Shaping a minibinder for ribosome-binding factor A

An arginine stood on a helix near the start of ribosome-binding factor A from Fervidobacterium nodosum, offering both a positive charge and a long side chain to pack against. This protein was the target for a helical minibinder of 72 residues. Every structure and binding effect described here came from evaluating computer-modelled interfaces, and none was measured.

Target sequence: MKQEYKLKMLESEIRKVLSEALMEMKDPNIDPMKSLITISRVEVSKDKRYADVYVSVLGDEAKRKDVVNYFEQKKGYFRTYVAKNIRMYTAPELRFKEDKGIEATVRIGQLLDSIKESQKGDDNK

Starting binder: SAERAYALLVARPQFYNKLDINLEYLGILQAALADADDGDDRRRARRKIERTKRQIRADTRDFIRDYRAITA

Folding the sequences together gives this model.
């Protein structure tokens, strides 16, 4: 199997397992927000030592940094969940990040506003 | 079908998110299967495809059950 597919499968498997871990977490501090939180993307390093996990929050970007900080505080829980649920030599270290795609979309939107009249399908709801 | 579309529109975000992730994974697996030259790789991909399809069916069944309980 091509290495490209192996890495993409691993990233998708980690995304799935982390989303399950979030849903199974019982914590009043995060429970009201779970429906708004998405694990939007996972990027695994080529040596598989690290996984960059991108988190988005619907409707309130001000809270996105707080949510990422919460996930960083709970990274041991998430890493253990990954290790238990994916067969691999060792679980990668998790690095939680704000969803750069949303930030990139905002920056592109600002650029398009400055040059006027470009539209992207992602910007329409 | 209309029932499936309704489930996605009024589904709890958790169900939608799980379905999106499983459909992404299924797409990667199907592309890998189409490209595979090695019989072991094909068999592994087929097993993962079957497992993923079972998960989708189970999640959908659970969602329909829960929706009926809410609306009954």
């Amino acid at each position: 199997m091509k290495q490209e597919y192996k890495l993409k499968m691993l990233e998708s498997e980690i995304r799935k397992v982390l989303s399950e871990a979030l849903m199974e977490m019982k914590d009043p501090n995060i429970d009201p927000m779970k429906s708004l939180i998405t694990i939007s993307r996972v990027e695994v390093s080529k040596d598989k030592r690290y996984a960059d996990v991108y988190v988005s929050v619907l409707g309130d970007e001000a809270k996105r940094k707080d949510v990422v900080n919460y996930f960083e505080q709970k990274k041991g829980y998430f890493r253990t969940y990954v290790a238990k649920n994916i067969r691999m030599y060792t679980a990668p270290e998790l690095r939680f990040k704000e969803d750069k795609g949303i930030e990139a979309t905002v920056r592109i939107g600002q650029l398009l506003d400055s040059i006027k009249e470009s539209q992207k399908g992602d910007d329409n709801k | 079908s209309a029932e499936r579309a309704y489930a996605l529109l009024v589904a709890r975000p958790q169900f939608y998110n799980k379905l999106d992730i499983n459909l992404e994974y299924l797409g990667i697996l199907q592309a890998a299967l189409a490209d595979a030259d090695d019989g072991d790789d094909r068999r592994r991909a087929r097993r993962k495809i079957e497992r993923t399809k079972r998960q989708i069916r189970a999640d959908t069944r659970d969602f329909i059950r829960d929706y009926r309980a809410i609306t009954a």

That arginine, Arg15, began in salt bridges with Asp20 and Glu24 on the binder's first helix. Further along, the binder's Tyr25 lay against target Met9, Ser12 and Glu13, and its Asp35 paired with target Lys2. Each step made one or two replacements in the best design so far.

Step 1. Y16L was predicted to be better than the starting design. On the binder's first helix, Tyr16 had made no steady contact, whereas leucine packed against target Leu112. The smaller, branched side chain probably fitted this hydrophobic helix surface more easily. Binder Pro13 lost its packing on target Ser35, but the replacement was kept.

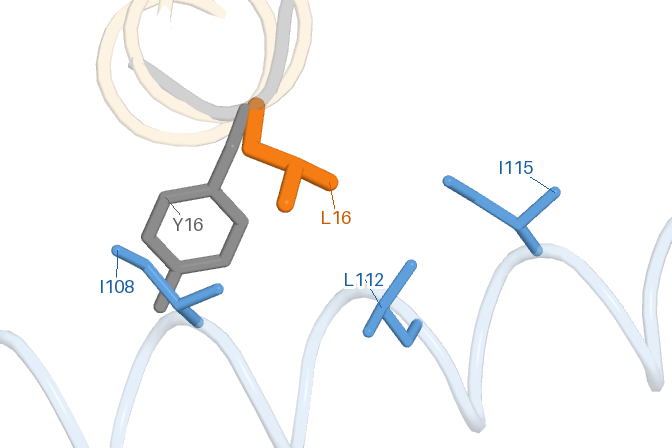
Y16L near target Ile108, Leu112 and Ile115, with the old binder laid onto the new pose, the old side chain gray, the new one orange and target residues blue. Here and below, any dashes link polar atoms that lie close in one sampled model; some don't hold up in repeat predictions, and the text doesn't count them.

Step 2. The binder with V10L and D41K was a far weaker predicted hit than the best design so far. Val10 had rested on target Ser35, and Asp41, on the second helix, had hydrogen-bonded to the backbone of target Met1. The variant could not be placed reliably, so its contacts offered no explanation, and both replacements were dropped.

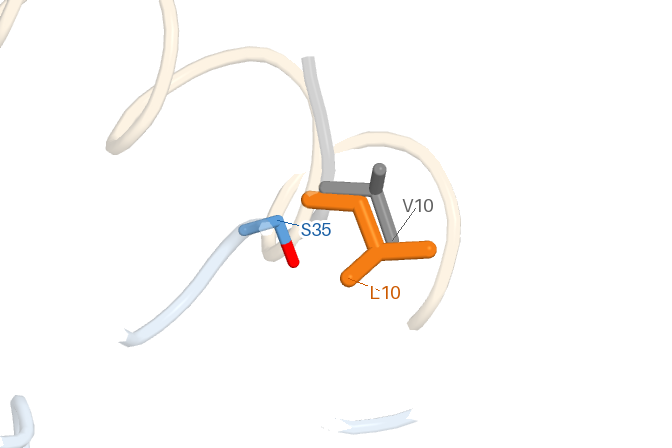
V10L beside target Ser35.

Step 3. The sequence containing Y25L was predicted to bind more loosely. Tyr25 had covered target Met9, Ser12 and Glu13 and hydrogen-bonded to the glutamate, while leucine only grazed the first two. This patch seemed to need the ring's reach, its hydroxyl or both, and tyrosine stayed.

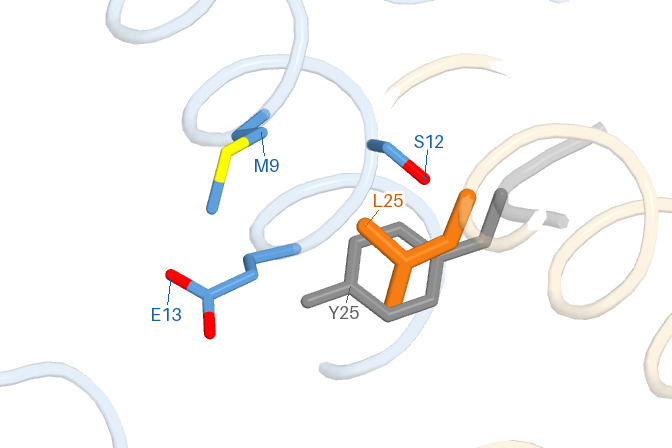
Y25L with target Met9, Ser12 and Glu13.

Step 4. Against the best design so far, R12T with A45L was computed to be better. Ala45 on the second helix had lacked a steady partner, but leucine reached target Met1 and Met9, both good hydrophobic company. Binder Lys48 also settled against Met9, while Ala31 eased off target Tyr5. Thr12 gave up only a faint touch on target Leu112. The new packing was a plausible cause, though neither replacement was tested alone, and both were carried forward.

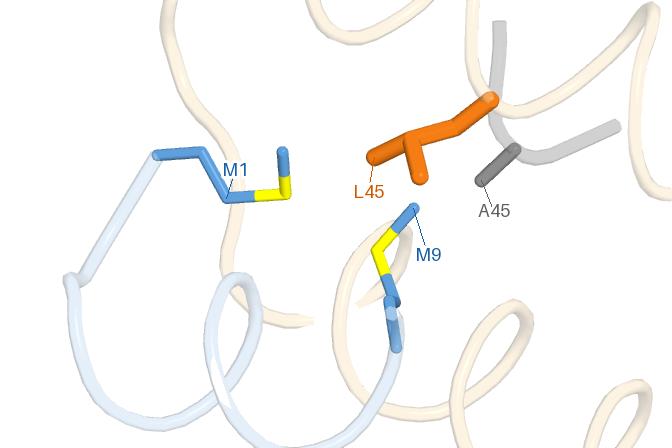
A45L with target Met1 and Met9.

Step 5. The binder with D20W was a far weaker hit in the predictions. Asp20 had formed salt bridges with target Arg15 and Arg107 and packed against Arg107 and Leu111. Tryptophan merely leaned on Arg15, and binder Leu16 and Leu19 lost packing on the target helix bearing Arg107. A bulky neutral ring apparently could not stand in for a charge between two arginines, and it was discarded.

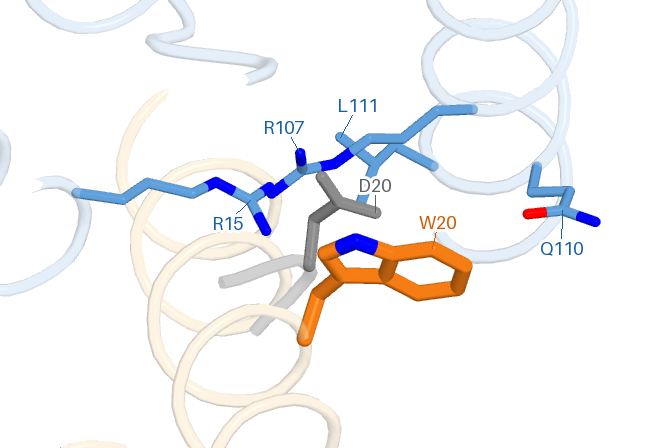
D20W among target Arg15, Arg107, Gln110 and Leu111.

Step 6. The sequence containing I21D was expected to bind far more loosely. Ile21 had packed against target Arg15 and Lys16. Aspartate still touched Lys16 and added a salt bridge to Arg15 and a hydrogen bond to target Ser19, but binder Glu24 lost its bond to target Ser12. The new polar contacts may not have repaid the cost of stripping water from a charge so close to Asp20 and Glu24. Isoleucine was retained.

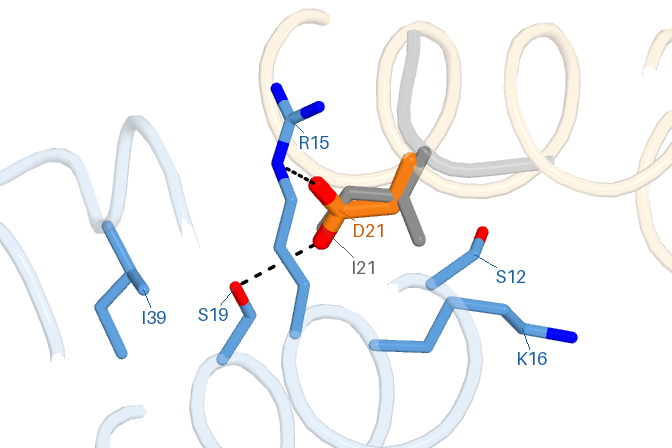
I21D with target Ser12, Arg15, Lys16, Ser19 and Ile39.

Step 7. D20P was predicted to be far worse than the best design so far. Both arginine salt bridges vanished, proline found no lasting partner, and the binder shifted, losing contacts with target Ser35 and Ser12. Proline lacks the backbone hydrogen that a helix uses, so it may have distorted the first helix as well as removing the charge. It was not kept.

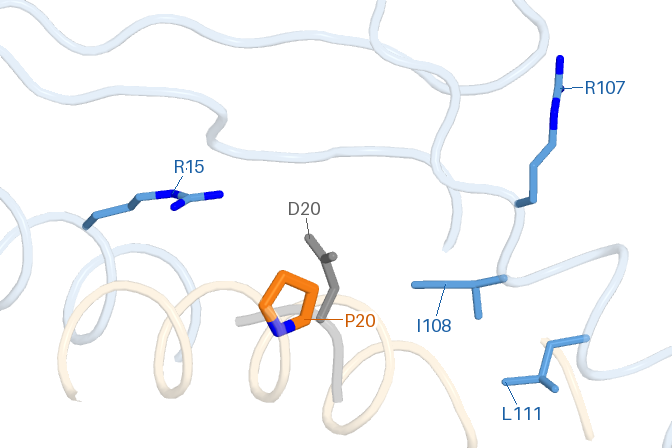
D20P near target Arg15, Arg107, Ile108 and Leu111.

Step 8. The binder with E24S was modelled as a weaker hit. Glu24 had both hydrogen-bonded to target Ser12 and paired with Arg15, whereas serine only brushed the arginine. Short and uncharged, it seemed unable to do either job, so glutamate remained.

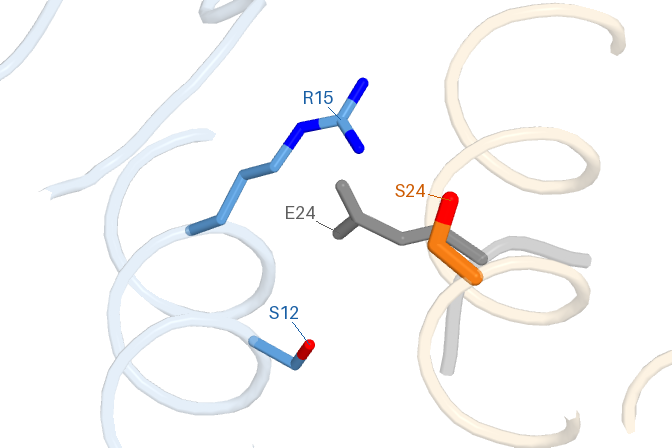
E24S beside target Ser12 and Arg15.

Step 9. The sequence containing Y25K and A31I was predicted to bind far more loosely. It gave up the tyrosine that covered target Met9, Ser12 and Glu13, and enlarged an alanine that had just reached target Tyr5. No dependable pose emerged to explain the result. Step 3 made the missing tyrosine a suspect, but the two effects could not be separated, and the pair was dropped.

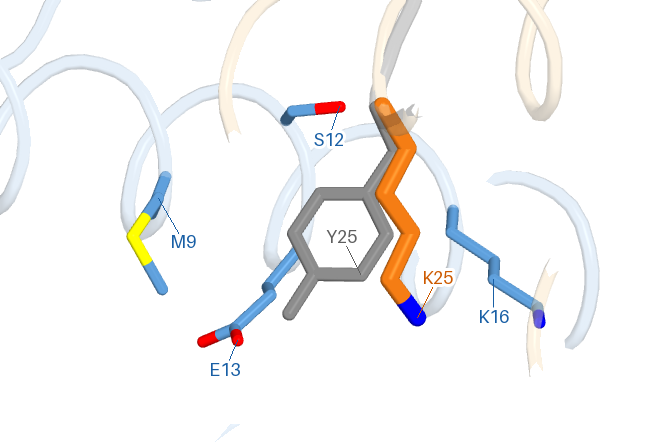
Y25K, with the variant laid onto the earlier design's pose, near target Met9, Ser12, Glu13 and Lys16.

Step 10. Compared with the best design so far, L19G with D41P was computed to be far worse. Gly19 lost the leucine's packing on target Leu111, and Pro41 lost the aspartate's hold on target Met1. Glycine and proline can also destabilize helices, and here each binder helix received one. Either or both could have done the damage, and neither was kept.

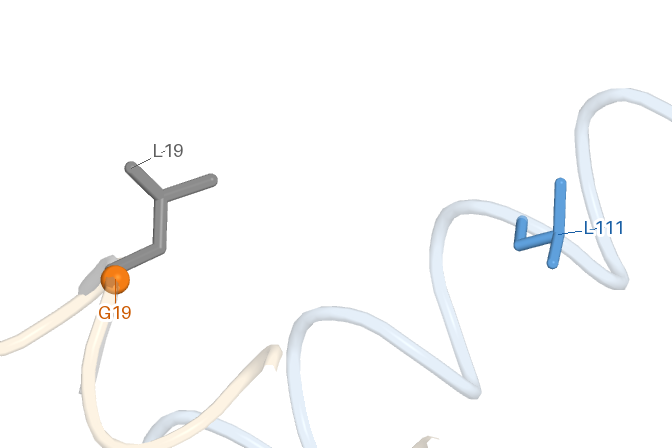
L19G beside target Leu111.

Step 11. The binder with L16F and Y25L was a far weaker predicted hit. Leu16 had by now been nestled against target Ile108, Leu111 and Leu112, and phenylalanine exchanged Ile108 for Ile115. Leu25 lost the tyrosine's contacts apart from a trace on target Ser12, and binder Lys48 lost its salt bridge to target Glu13. Since Y25L had already hurt alone, the phenylalanine's share was uncertain. Both were set aside.

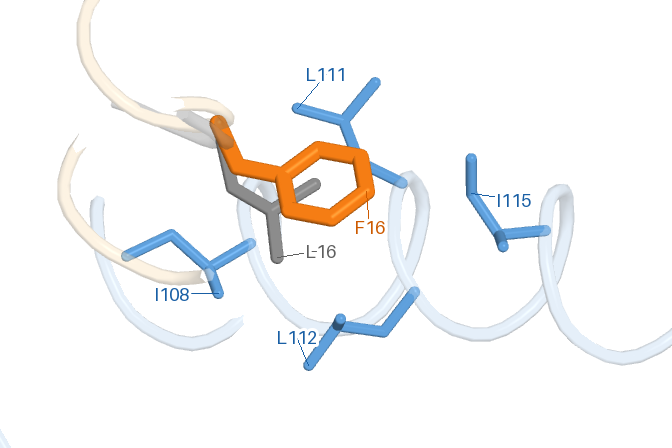
L16F among target Ile108, Leu111, Leu112 and Ile115.

Step 12. The sequence containing L9A and F15L was predicted to bind about as tightly as the best design so far. The smaller side chains gave up a light touch on target Ser35 and packing on target Ile115, respectively. Elsewhere, binder Phe63 met target Leu112 and Ile115, and binder Asn17 met target Thr38, perhaps offsetting the losses. With no clear gain, the pair was not carried forward.

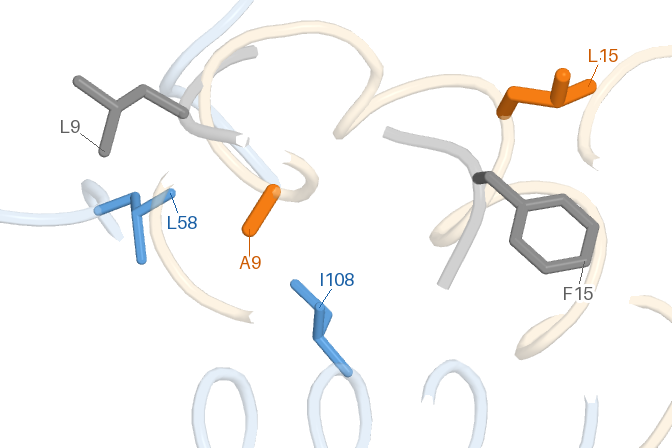
L9A and F15L, with the old binder laid onto the new pose, alongside target Leu58 and Ile108.

Step 13. D20Q came out worse than the best design so far in the predictions. Glutamine hydrogen-bonded to target Arg15 but made neither of the aspartate's salt bridges, and binder Leu16 and Leu19 again lost packing. It cost less than tryptophan or proline, suggesting that a polar group recovered part of what the charge supplied. Aspartate stayed.

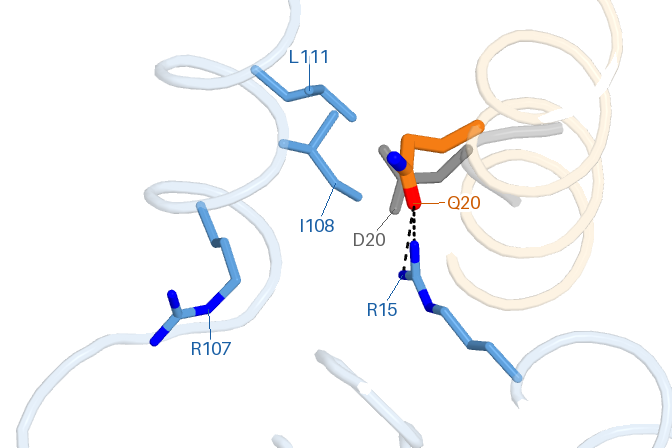
D20Q with target Arg15, Arg107, Ile108 and Leu111.

Step 14. The binder with E24R was computed to be a weaker hit. In place of the glutamate's bonds to target Ser12 and Arg15, it put a positive charge near target Arg15 and Arg107. Repulsion probably contributed, although neutral serine had also hurt, so losing the acid may have been enough. The replacement was rejected.

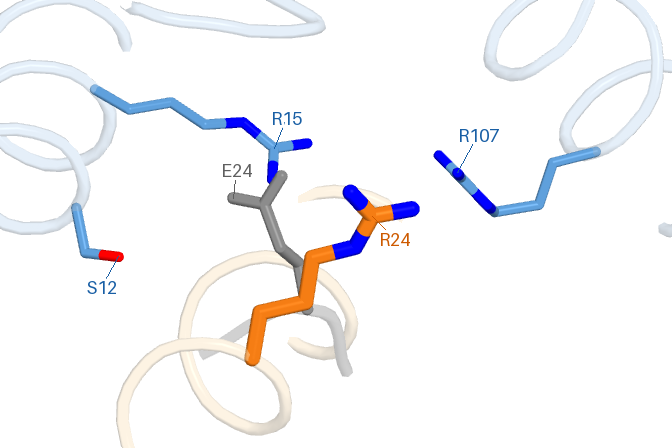
E24R near target Ser12, Arg15 and Arg107.

Step 15. The sequence containing P13H and A36T was predicted to bind more tightly. Pro13 had only skimmed target Ser35, whereas histidine hydrogen-bonded to that residue's backbone and packed against target Leu36 and Leu58. Removing proline may also have steadied the first helix. In the binder's loop, Thr36 lightly touched target Met1, where alanine had made no steady contact. The contacts pointed toward histidine without isolating it, and both replacements were kept despite some lost packing on target Met23 and Met1.

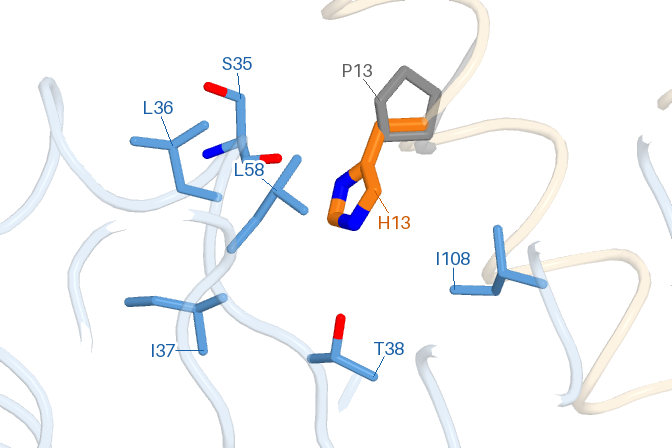
P13H with target Ser35, Leu36, Ile37, Thr38, Leu58 and Ile108.

Step 16. Against the best design so far, Y25L with T36S was predicted to be far worse. Leucine packed on target Ser12 but lost Met9 and Glu13, and serine gave up the threonine's slight contact with target Met1. Binder Asp35 also stopped packing on target Lys2. The result fitted the earlier tyrosine losses, though serine may have added to the cost, and neither was retained.

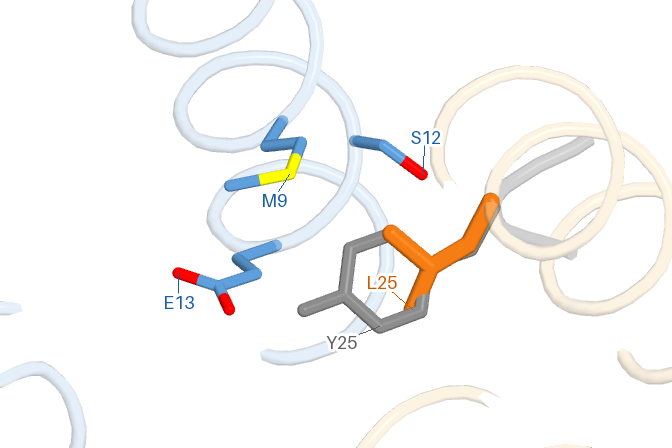
Y25L beside target Met9, Ser12 and Glu13.

Step 17. The binder with I21A and A31I was modelled as a far weaker hit. Ala21 still touched target Lys16 but no longer Arg15, while Ile31 turned a glancing contact with target Tyr5 into packing. Elsewhere, some packing on target Leu58, Arg107 and Lys2 disappeared. Together with step 6, this suggested that position 21 needed hydrophobic bulk, although Ile31 could have shared the blame. The pair was dropped.

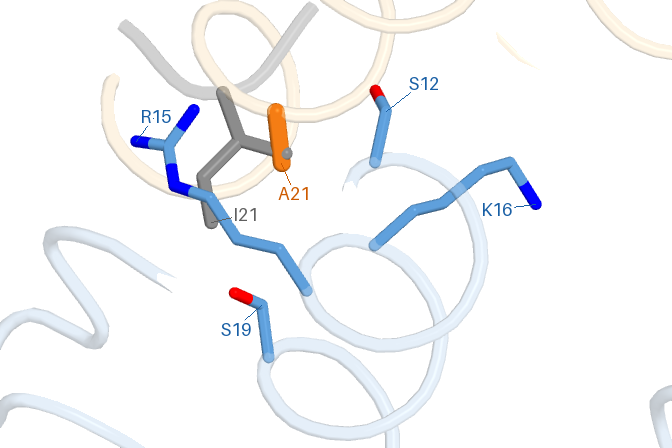
I21A with target Ser12, Arg15, Lys16 and Ser19.

The best design overall came from step 15 and carried R12T, P13H, Y16L, A36T and A45L. It was predicted to be far better than the start, with a confidently modelled interface.

Final binder: SAERAYALLVATHQFLNKLDINLEYLGILQAALADTDDGDDRRRLRRKIERTKRQIRADTRDFIRDYRAITA

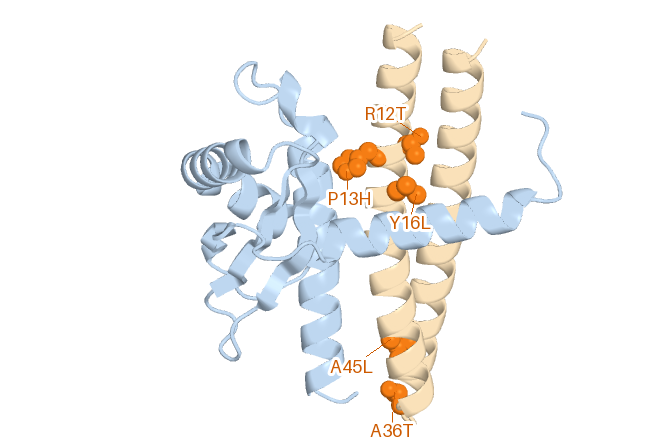
The whole final complex, with the target pale blue, the binder pale orange and side chains that differ from the start as orange spheres.

At the center of the site, the predictions favored acids facing the target's arginines: binder Asp20 between Arg15 and Arg107, and Glu24 reaching Arg15 and Ser12. Beside these, they favored a hydrophobic Ile21 against target Arg15 and Lys16, and Tyr25 spread across target Met9, Ser12 and Glu13. Toward the edges, Leu16 suited the hydrophobic patch around target Ile108 and Leu112. His13 near target Ser35 and Leu45 on target Met1 and Met9 also belonged to favored designs, though each arrived with a second replacement.

The predictions disfavored removing either central acid, putting a charge at binder position 21, or trading Tyr25 for leucine. Variants that put proline or glycine into the helices also fared poorly. Even a new salt bridge was no guarantee of better predicted binding when it came at the expense of a well-packed hydrophobic side chain.